Designing a nanobody against UreD

The target was UreD from Xanthomonadales, an accessory protein that helps urease acquire its nickel. The site was a sheet of strands with adjoining loops and short stretches of helix. All structures and binding effects here were computed, and none has been tested experimentally.

Target sequence: MIESDAAEARSAHAAGAPGPPPWHASLQLRLGRDGQSCTRLVHNHHRGPLRVQRVLYPEGPDLAHVLLLHPPGGIAGGDQKVAAGACLEWLPQEAILFDGADASQHMQIDLDATATLFGWDIVQLGRIAAGEQWLRGRWRQRLLLRRDGRERWREVADLTATDRLRDSPLGLGGHPVMATAWAAAPSMPAQQAELVEALRERATQFALPCGISWLPAPTELLLIRALGPSGELVRALLEGLWDALRPTLIGRDAHRPRIWDT

Starting nanobody: QVQLQESGGGLVQAGGSLRLSCAASGSIDTYLFPGWYRQAPGKQREFVAISALILFSPAGSVKGRFTISRDNAKNTVYLQMNSLEPEDTAVYYCNVGQGPKEYWGQGTQVTVSA

In silico complex, binder last:
């Protein structure tokens, strides 16, 4: 493993809440298949507290689970590269924005033509279990998804704590937790209609606002959005959708990582 | 039930601008992530932009030319289209997705002449 600091230009600051001083962090990962048909973390670089804790192969050498140390407060960003035939499941725990937090997230994911991705991002506004509301602060997010060197999807979010978007039915509808999930695989364009219907049916079991859309060529991305009252409930919904999706997407049953319980 | 009505389409010369509107009515307290799609003759429907959590999320072909915005008091989402090109000619659709339901407007035609 070789470390380099290629992503430092992106930064974020967390301020105002109890916790560590403002900091910035970056994480750069590259996953590929070697000549032995194994998905491997072939490049791993971090600055600051966002870093890879461990790479595990609970389901065999074709699929790597990358466990992250995900600190409280602000997160600067990361770059992910997924080589031909490799599969990345990016399933972090929710990011909790403390009251007063000013945080930015940047992520770039580069997929080879035959690479597979499933990932999510869950943001919780305030330490809800402690009765905290997010009344001050700002949250910014950028995601850039490329396949074979071409941009397929870009997200830009910029939300202040007082923004009317939080209460709008065209926005967060008053929900303190929001999530987005992305799925992309070479097989999906041919199967997308059945996948969307199956996911929509599964989503009815969770009684949370959830939208599921296929974005056709040239994007070719399954997009899931969810809202809810707690990170636990939203994560349970996303786990349920992941369970429904994985057999078709990557040929494996979903196995909830035990590390999520710690 | 959610009802979506698009408006603002029409004929415009290359280099011109249009603003599309999507007005939402009905049981609107359950909307999630309204967006814009388009379909040119003989092509598959393609994504244009999504509102709400994302201030701007353009498809690559419209990056820098199209901007999405909203008026929360009117439950309306806008698509501002600048520097229009003949290749932007399509029917534009507003969409919201929520669980097992997906709601589409009837579409508004945009035609860009050379």
């Amino acid at each position: 493993m070789i470390e380099s600091d290629a992503a430092e230009a992106r930064s974020a600051h967390a301020a105002g809440a109890p916790g560590p001083p403002p900091w910035h962090a970056s994480l750069q990962l590259r996953l590929g298949r070697d000549g032995q048909s194994c998905t491997r973390l072939v490049h791993n670089h971090h600055r600051g507290p966002l870093r890879v804790q461990r790479v595990l192969y609970p389901e065999g050498p074709d699929l790597a689970h990358v466990l992250l140390l995900h600190p409280p407060g602000g997160i600067a960003g990361g770059d992910q590269k997924v080589a031909a035939g490799a599969c990345l499941e990016w399933l972090p725990q929710e990011a909790i924005l403390f009251d007063g937090a000013d945080a930015s997230q940047h992520m770039q994911i580069d997929l080879d033509a035959t690479a597979t991705l499933f990932g999510w991002d869950i943001v919780q506004l305030g330490r809800i279990a402690a009765g905290e509301q997010w009344l001050r602060g700002r949250w910014r997010q950028r995601l850039l998804l490329r396949r074979d060197g071409r941009e397929r999807w870009r997200e830009v979010a910029d939300l202040t704590a007082t923004d009317r978007l939080r209460d709008s039915p065209l926005g967060l509808g008053g929900h303190p937790v929001m999530a987005t999930a992305w799925a992309a695989a070479p097989s999906m364009p041919a199967q997308q209609a059945e996948l969307v219907e199956a996911l929509r049916e599964r989503a009815t079991q969770f009684a949370l606002p959830c939208g599921i859309s296929w974005l056709p060529a040239p994007t070719e991305l399954l997009l899931i959005r969810a809202l809810g009252p707690s990170g636990e409930l939203v994560r349970a919904l996303l786990e349920g959708l992941w369970d429904a999706l994985r057999p078709t997407l990557i040929g494996r049953d979903a196995h909830r990582p035990r590390i999520w319980d710690t | 039930q959610v009802q979506l009505q698009e408006s603002g389409g029409g004929l415009v010369q290359a280099g011109g601008s249009l603003r599309l509107s999507c007005a939402a009515s009905g049981s609107i307290d359950t909307y999630l992530f309204p967006g814009w799609y388009r379909q040119a003759p003989g092509k598959q429907r393609e994504f244009v932009a999504i509102s709400a959590l994302i201030l701007f999320s353009p498809a690559g072909s419209v990056k820098g030319r199209f901007t999405i915005s909203r008026d929360n008091a009117k439950n309306t989402v806008y698509l501002q289209m600048n520097s229009l090109e003949p290749e932007d000619t399509a029917v534009y659709y507003c969409n919201v997705g929520q669980g097992p339901k997906e709601y589409w407007g009837q579409g508004t035609q945009v035609t860009v002449s050379a």

Numbering runs sequentially along each chain, without an antibody scheme. The binder has 114 residues, and all higher numbers below belong to the target. At the start, the binder's CDR1 loop lay against Pro169, Leu170 and Leu227, its CDR2 against Trp153 and Met178, and its CDR3 against Arg200. Each round mutated the working design, the best one so far.

Round 1 combined L32K in CDR1 with P100E in CDR3. Leu32 had packed against the target's Pro209, Cys210 and Leu227, and Pro100 against Arg200 and Thr204. The variant was predicted to rank below the working design. It had no reliable pose, so new contacts were unknown, though a charged lysine would plausibly suit that nonpolar patch poorly.

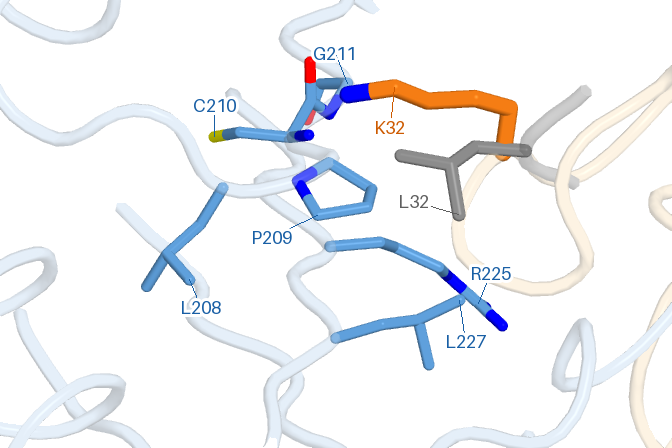
L32K laid onto the earlier pose near Pro209, Cys210 and Leu227, with the old side chain gray, the new one orange and target residues blue. Only one of the repeated predictions is pictured each time, with dashes for its possible hydrogen bonds; the text follows the consensus of the predictions, so the two can differ.

Round 2 made I50V in CDR2, where isoleucine rested on the target's Trp153. The binder was expected to bind about as tightly and was set aside. Valine still reached Trp153, suggesting that the extra methyl group mattered little here.

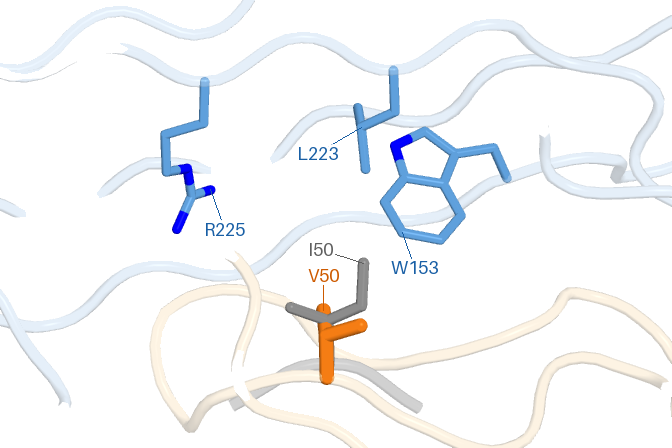
I50V beside Trp153, Leu223 and Arg225.

Round 3 paired D29L with S57N. Asp29 had only grazed the target's Pro169, and Ser57 its Trp153 and Arg154. Predicted binding stayed about where it was, and neither mutation was kept. Leu29 brushed Pro169, and Asn57 brushed Glu151 and Arg154, so little was apparently gained or lost.

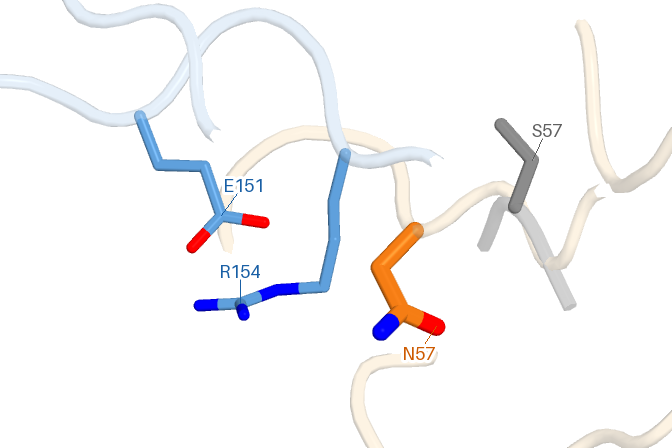
S57N near Glu151 and Arg154, with the old binder laid onto the new pose.

Round 4 made Y31F in CDR1, where tyrosine packed against the target's Pro169 and Leu170. The model made this a far tighter binder, and it became the working design. Phe31 retained that packing and added a backbone-to-backbone hydrogen bond with Pro169, while the binder's Ile54 reached Leu159. Removing the hydroxyl may have let the ring settle more closely against this nonpolar loop.

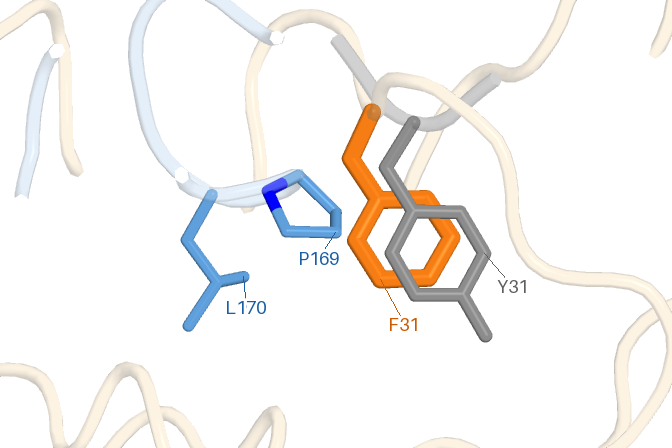
Y31F beside Pro169 and Leu170.

Round 5 combined A52F and P58Y in CDR2. Ala52 had lightly touched the target's Glu155 and Arg225, while Pro58 had no consistent contact. The pair left predicted binding essentially unmoved and was dropped. Phe52 packed on Arg225, and Tyr58 bonded backbone to backbone with Arg154. However, the pose shifted and Phe31 lost its Pro169 hydrogen bond and Leu170 packing, perhaps cancelling the gains.

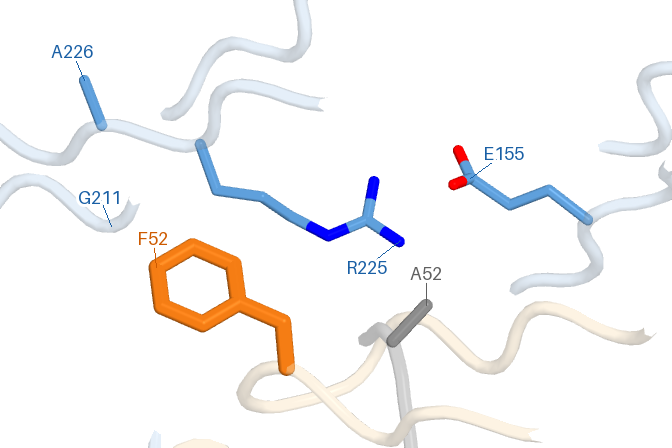
A52F near Glu155, Gly211, Arg225 and Ala226.

Round 6 tried D29V and A52N, replacing residues that skimmed the target's Pro169 and its Glu155 and Arg225, respectively. Modelled binding moved sharply downward. Val29 still skimmed Pro169, and Asn52 only grazed Leu170, Gly171 and Arg225. Elsewhere, the binder's Phe33 lost Ser213 and its Ile54 lost Leu159. A polar amide without a partner may have been costly, but the two mutations were not separated.

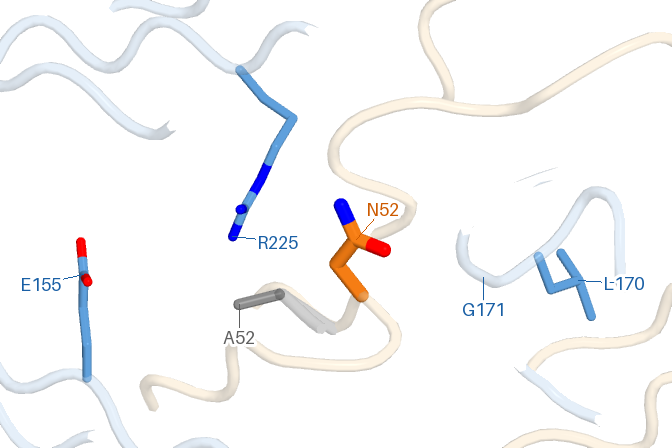
A52N near Glu155, Leu170, Gly171 and Arg225.

Round 7 paired L32S with F56L. Leu32 had packed against the target's Cys210, Gly211 and Arg225, whereas Phe56 lay loosely along Arg154 to Val156. The variant was predicted to rank far below the working design. Both new side chains made only glancing contact, the pose shifted, and Phe31 lost its hydrogen bond. Together with round 1, this suggested that position 32 needed nonpolar bulk, although each time a second mutation was present.

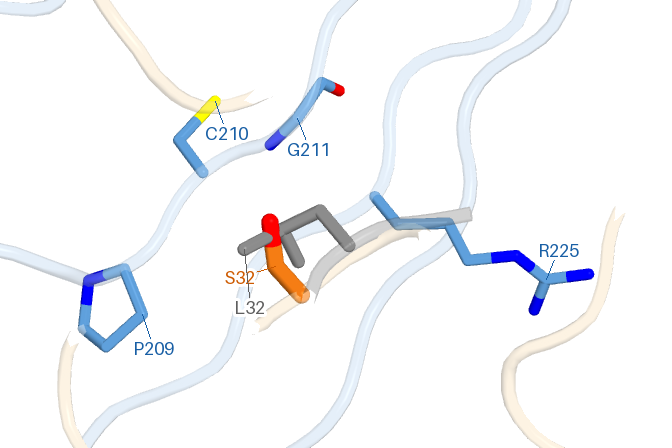
L32S near Pro209, Cys210, Gly211 and Arg225.

Round 8 joined A52F to L53G. Ala52 had hardly reached the target's Glu155 and Arg225, while Leu53 packed against Trp139, Ala157, Leu165, Leu172 and Met178. The binder was expected to bind more tightly, and both mutations were carried forward. Phe52 now packed against Met178, Arg225, Ala226 and Leu227, and Gly53 made only light contacts. Since A52F had brought no net gain alongside P58Y, glycine may have supplied the room or flexibility that the ring needed.

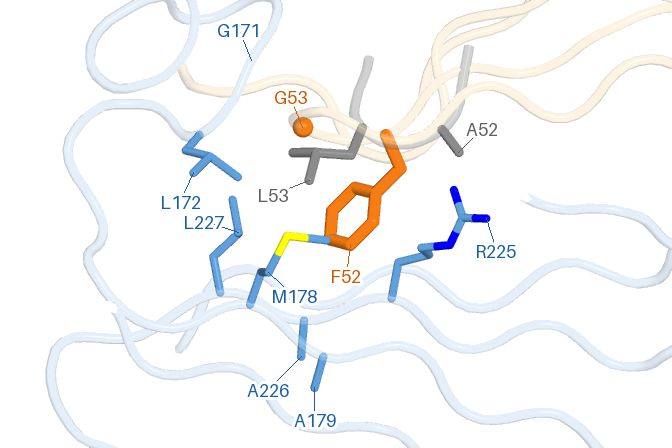
L53G and A52F near Gly171, Leu172, Met178, Arg225 and Leu227.

Round 9 made F52R and L55W. Phe52 occupied the patch just described, and Leu55 rested on the target's Glu155, Ala157 and Met178. Predicted binding became much worse. Arg52 formed a salt bridge with Glu155 and a hydrogen bond to Thr180, but gave up Met178 and Leu227 and sat near the like charge of Arg225. Trp55 hydrogen-bonded to Gln141. The new polar bonds probably could not repay the lost nonpolar packing, and tryptophan's bulk may also have hurt.

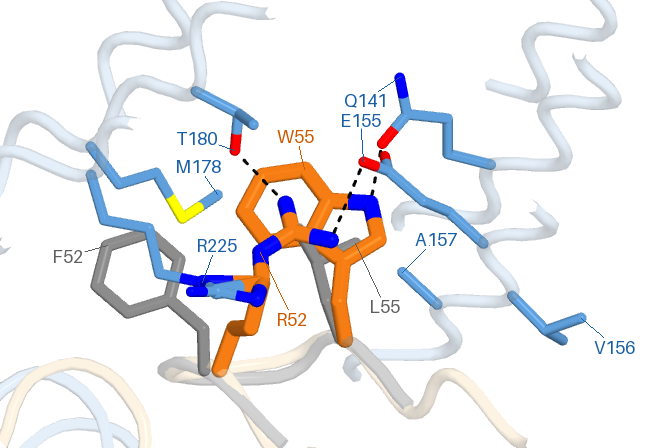
L55W and F52R near Gln141, Glu155, Met178, Thr180 and Arg225.

Round 10 combined D29L with G97N in CDR3. Asp29 had grazed the target's Pro169, and Gly97 had no steady partner. The modelled binder was neither clearly tighter nor looser, so the working design stood. Leu29 remained peripheral, while Asn97 packed on Gly211 and hydrogen-bonded to the Ile212 backbone. Packing lost by the binder's Thr30 and Tyr37 may have offset this.

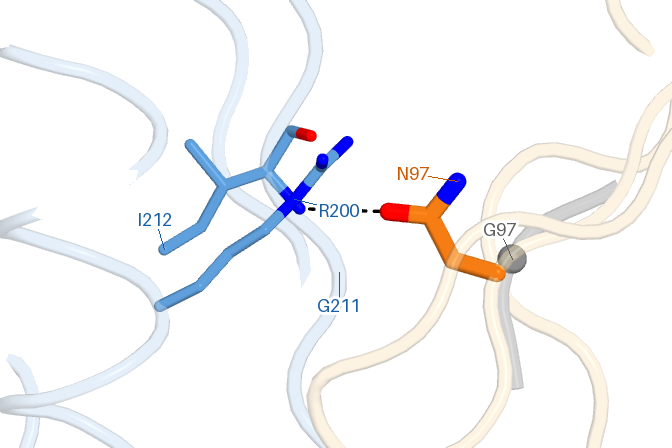
G97N near Arg200, Gly211 and Ile212.

Round 11 paired S51V with G99H. Ser51 had brushed the target's Arg225, and Gly99 its Cys210 and Gly211. The pair did not appreciably move predicted binding and was not kept. Val51 had no steady contact, while His99 packed on Ala203 and Pro209 and hydrogen-bonded to the Cys210 backbone. The binder's Ile28 lost Pro169, but the contacts did not clearly explain the lack of gain.

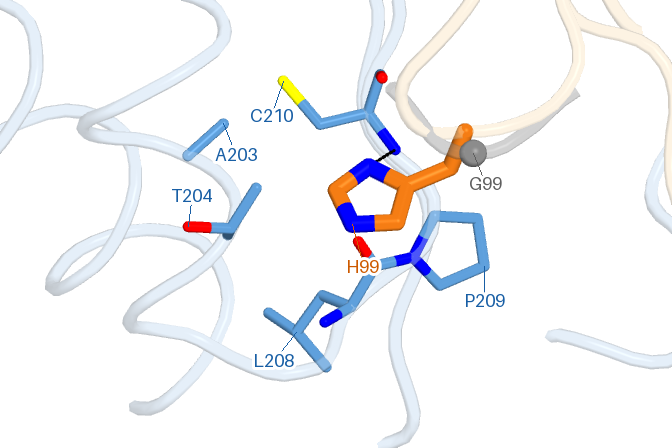
G99H near Ala203, Pro209 and Cys210.

Round 12 made I28Y and D29N in CDR1. Ile28 had packed on the target's Pro169, which Asp29 only skimmed. In the model, binding moved downward. Tyr28 merely grazed Pro169 and Asn29 lost touch, while Thr30 lost Gly173 and Leu227, and Leu32 lost Cys210. The pair may have unsettled the whole loop.

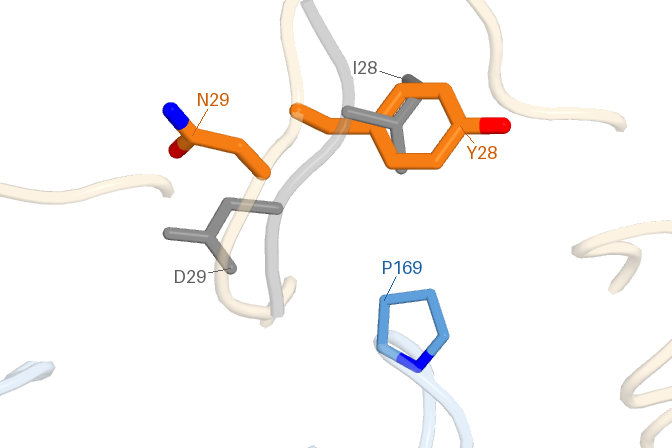
I28Y and D29N near Pro169.

Round 13 combined I50V with S57G. By now Ile50 packed on the target's Trp153 and Leu215, and Ser57 packed on Trp153 and hydrogen-bonded to the Arg154 backbone. The variant was predicted to rank far below the working design. Val50 kept only Trp153, and Gly57 just brushed Glu151. The pose shifted, and the binder's Phe33 left Gly211, Ile212 and Ser213, suggesting that CDR2 had lost an anchor.

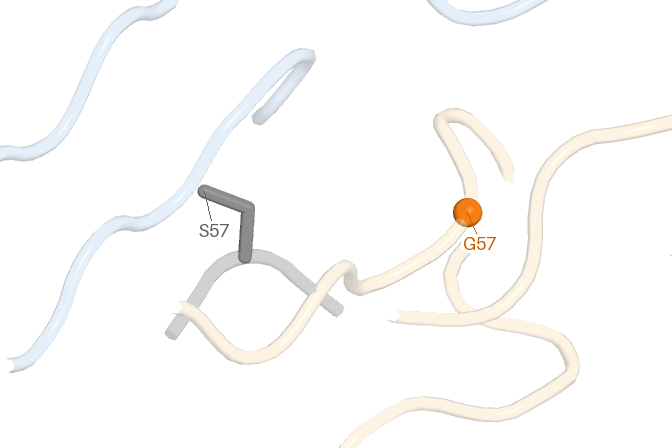
S57G with the old binder laid onto the new pose and no target residue close enough to draw.

Round 14 made S57G alone, removing the side chain that lay by the target's Trp153 and Arg154. The binder was expected to bind far less tightly. Gly57 barely reached either residue, and the hydrogen bond was gone. This mutation was therefore enough for a large predicted loss without I50V. Asparagine had been tolerated in round 3, before serine held this bond, so glycine probably cost both a polar anchor and backbone stiffness.

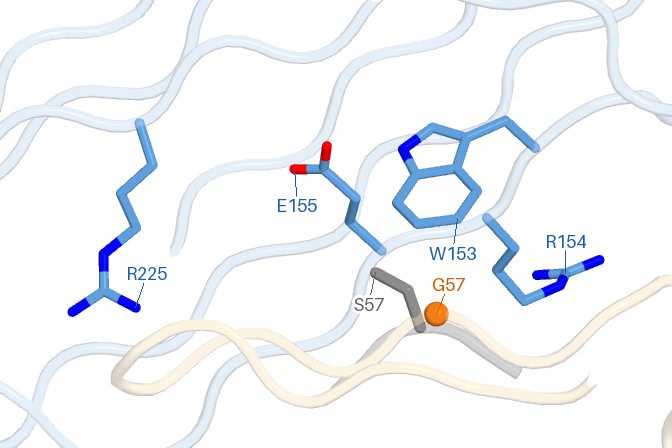
S57G near Trp153, Arg154, Glu155 and Arg225.

Round 15 paired I54G with L55I. Ile54 had packed against the target's Trp139, Ala157, Leu159, Leu172 and Met178, and Leu55 against Glu155, Ala157 and Met178. Predicted binding got better, and the variant became the working design. Gly54 lay lightly along Val156 to Asp158, while Ile55 kept leucine's partners and added Trp139. A more flexible turn may have seated the strand-favoring isoleucine better, but neither mutation could be credited alone.

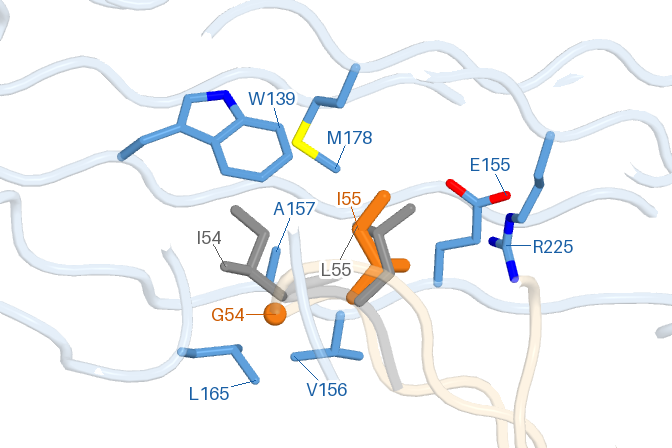
L55I and I54G near Trp139, Glu155, Ala157 and Met178.

Round 16 made F52Y and F56R. Phe52 had packed against the target's Met178, Arg225 and Leu227, and Phe56 bonded backbone to backbone with Val156. The modelled binder was looser than the working design. Both positions kept these contacts, and Tyr52 added hydrogen bonds to the backbones of Ala179 and Ala226, so the contacts did not explain the decline. Burying a hydroxyl or adding charge near Arg154 might have been responsible.

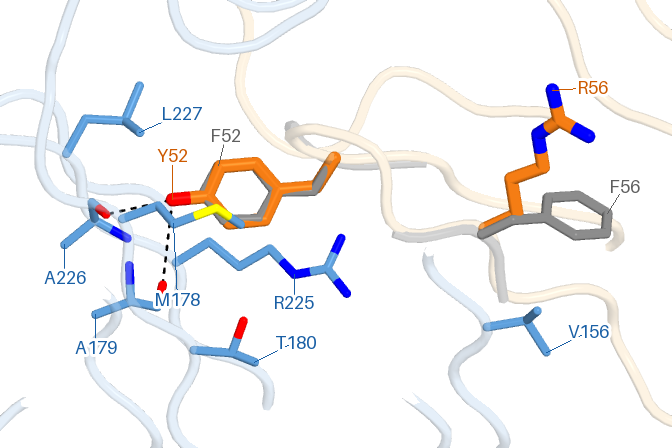
F52Y and F56R near Val156, Met178, Ala179, Arg225 and Ala226.

The best design overall came from round 15. It carried Y31F, A52F, L53G, I54G and L55I, had a confidently modelled interface, and was predicted to bind far better than the start.

Final nanobody: QVQLQESGGGLVQAGGSLRLSCAASGSIDTFLFPGWYRQAPGKQREFVAISFGGIFSPAGSVKGRFTISRDNAKNTVYLQMNSLEPEDTAVYYCNVGQGPKEYWGQGTQVTVSA

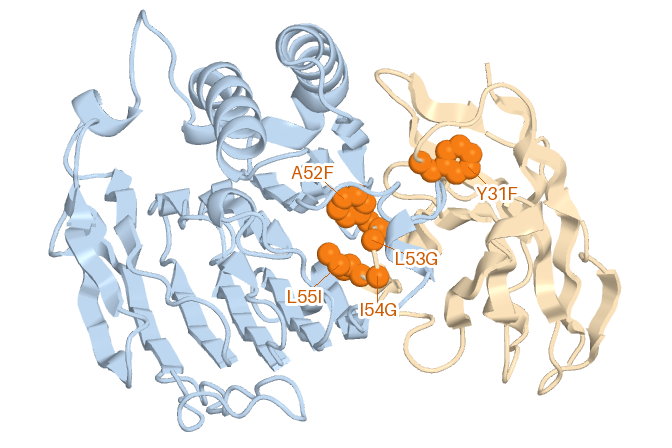
The final complex, with the target pale blue, the binder pale orange and the side chains that differ from the start as orange spheres.

The predictions favored nonpolar side chains across the center of this site: binder Phe31 against the target's Pro169 and Leu170, Leu32 against Pro209 to Gly211, Phe52 against Met178, Arg225 and Leu227, and Ile55 against Trp139 and Ala157. They favored glycines at 53 and 54, each alongside its neighboring mutation, and a small hydrogen-bonding side chain at 57 by the Arg154 backbone. The binder's Phe33 on Gly211 to Ser213 and its salt bridges from Lys63 to Glu151 and Glu102 to Arg200 also supported the modelled interface, but were never varied.

The predictions argued most clearly against tyrosine at 31 and glycine at 57. Less certainly, since those mutations came in pairs, they argued against polar or charged residues at 32 and 52 and large rings at 28 and 55. Extra hydrogen bonds from CDR3 brought no predicted gain, and the models favored preserving the packing of CDR1 and CDR2.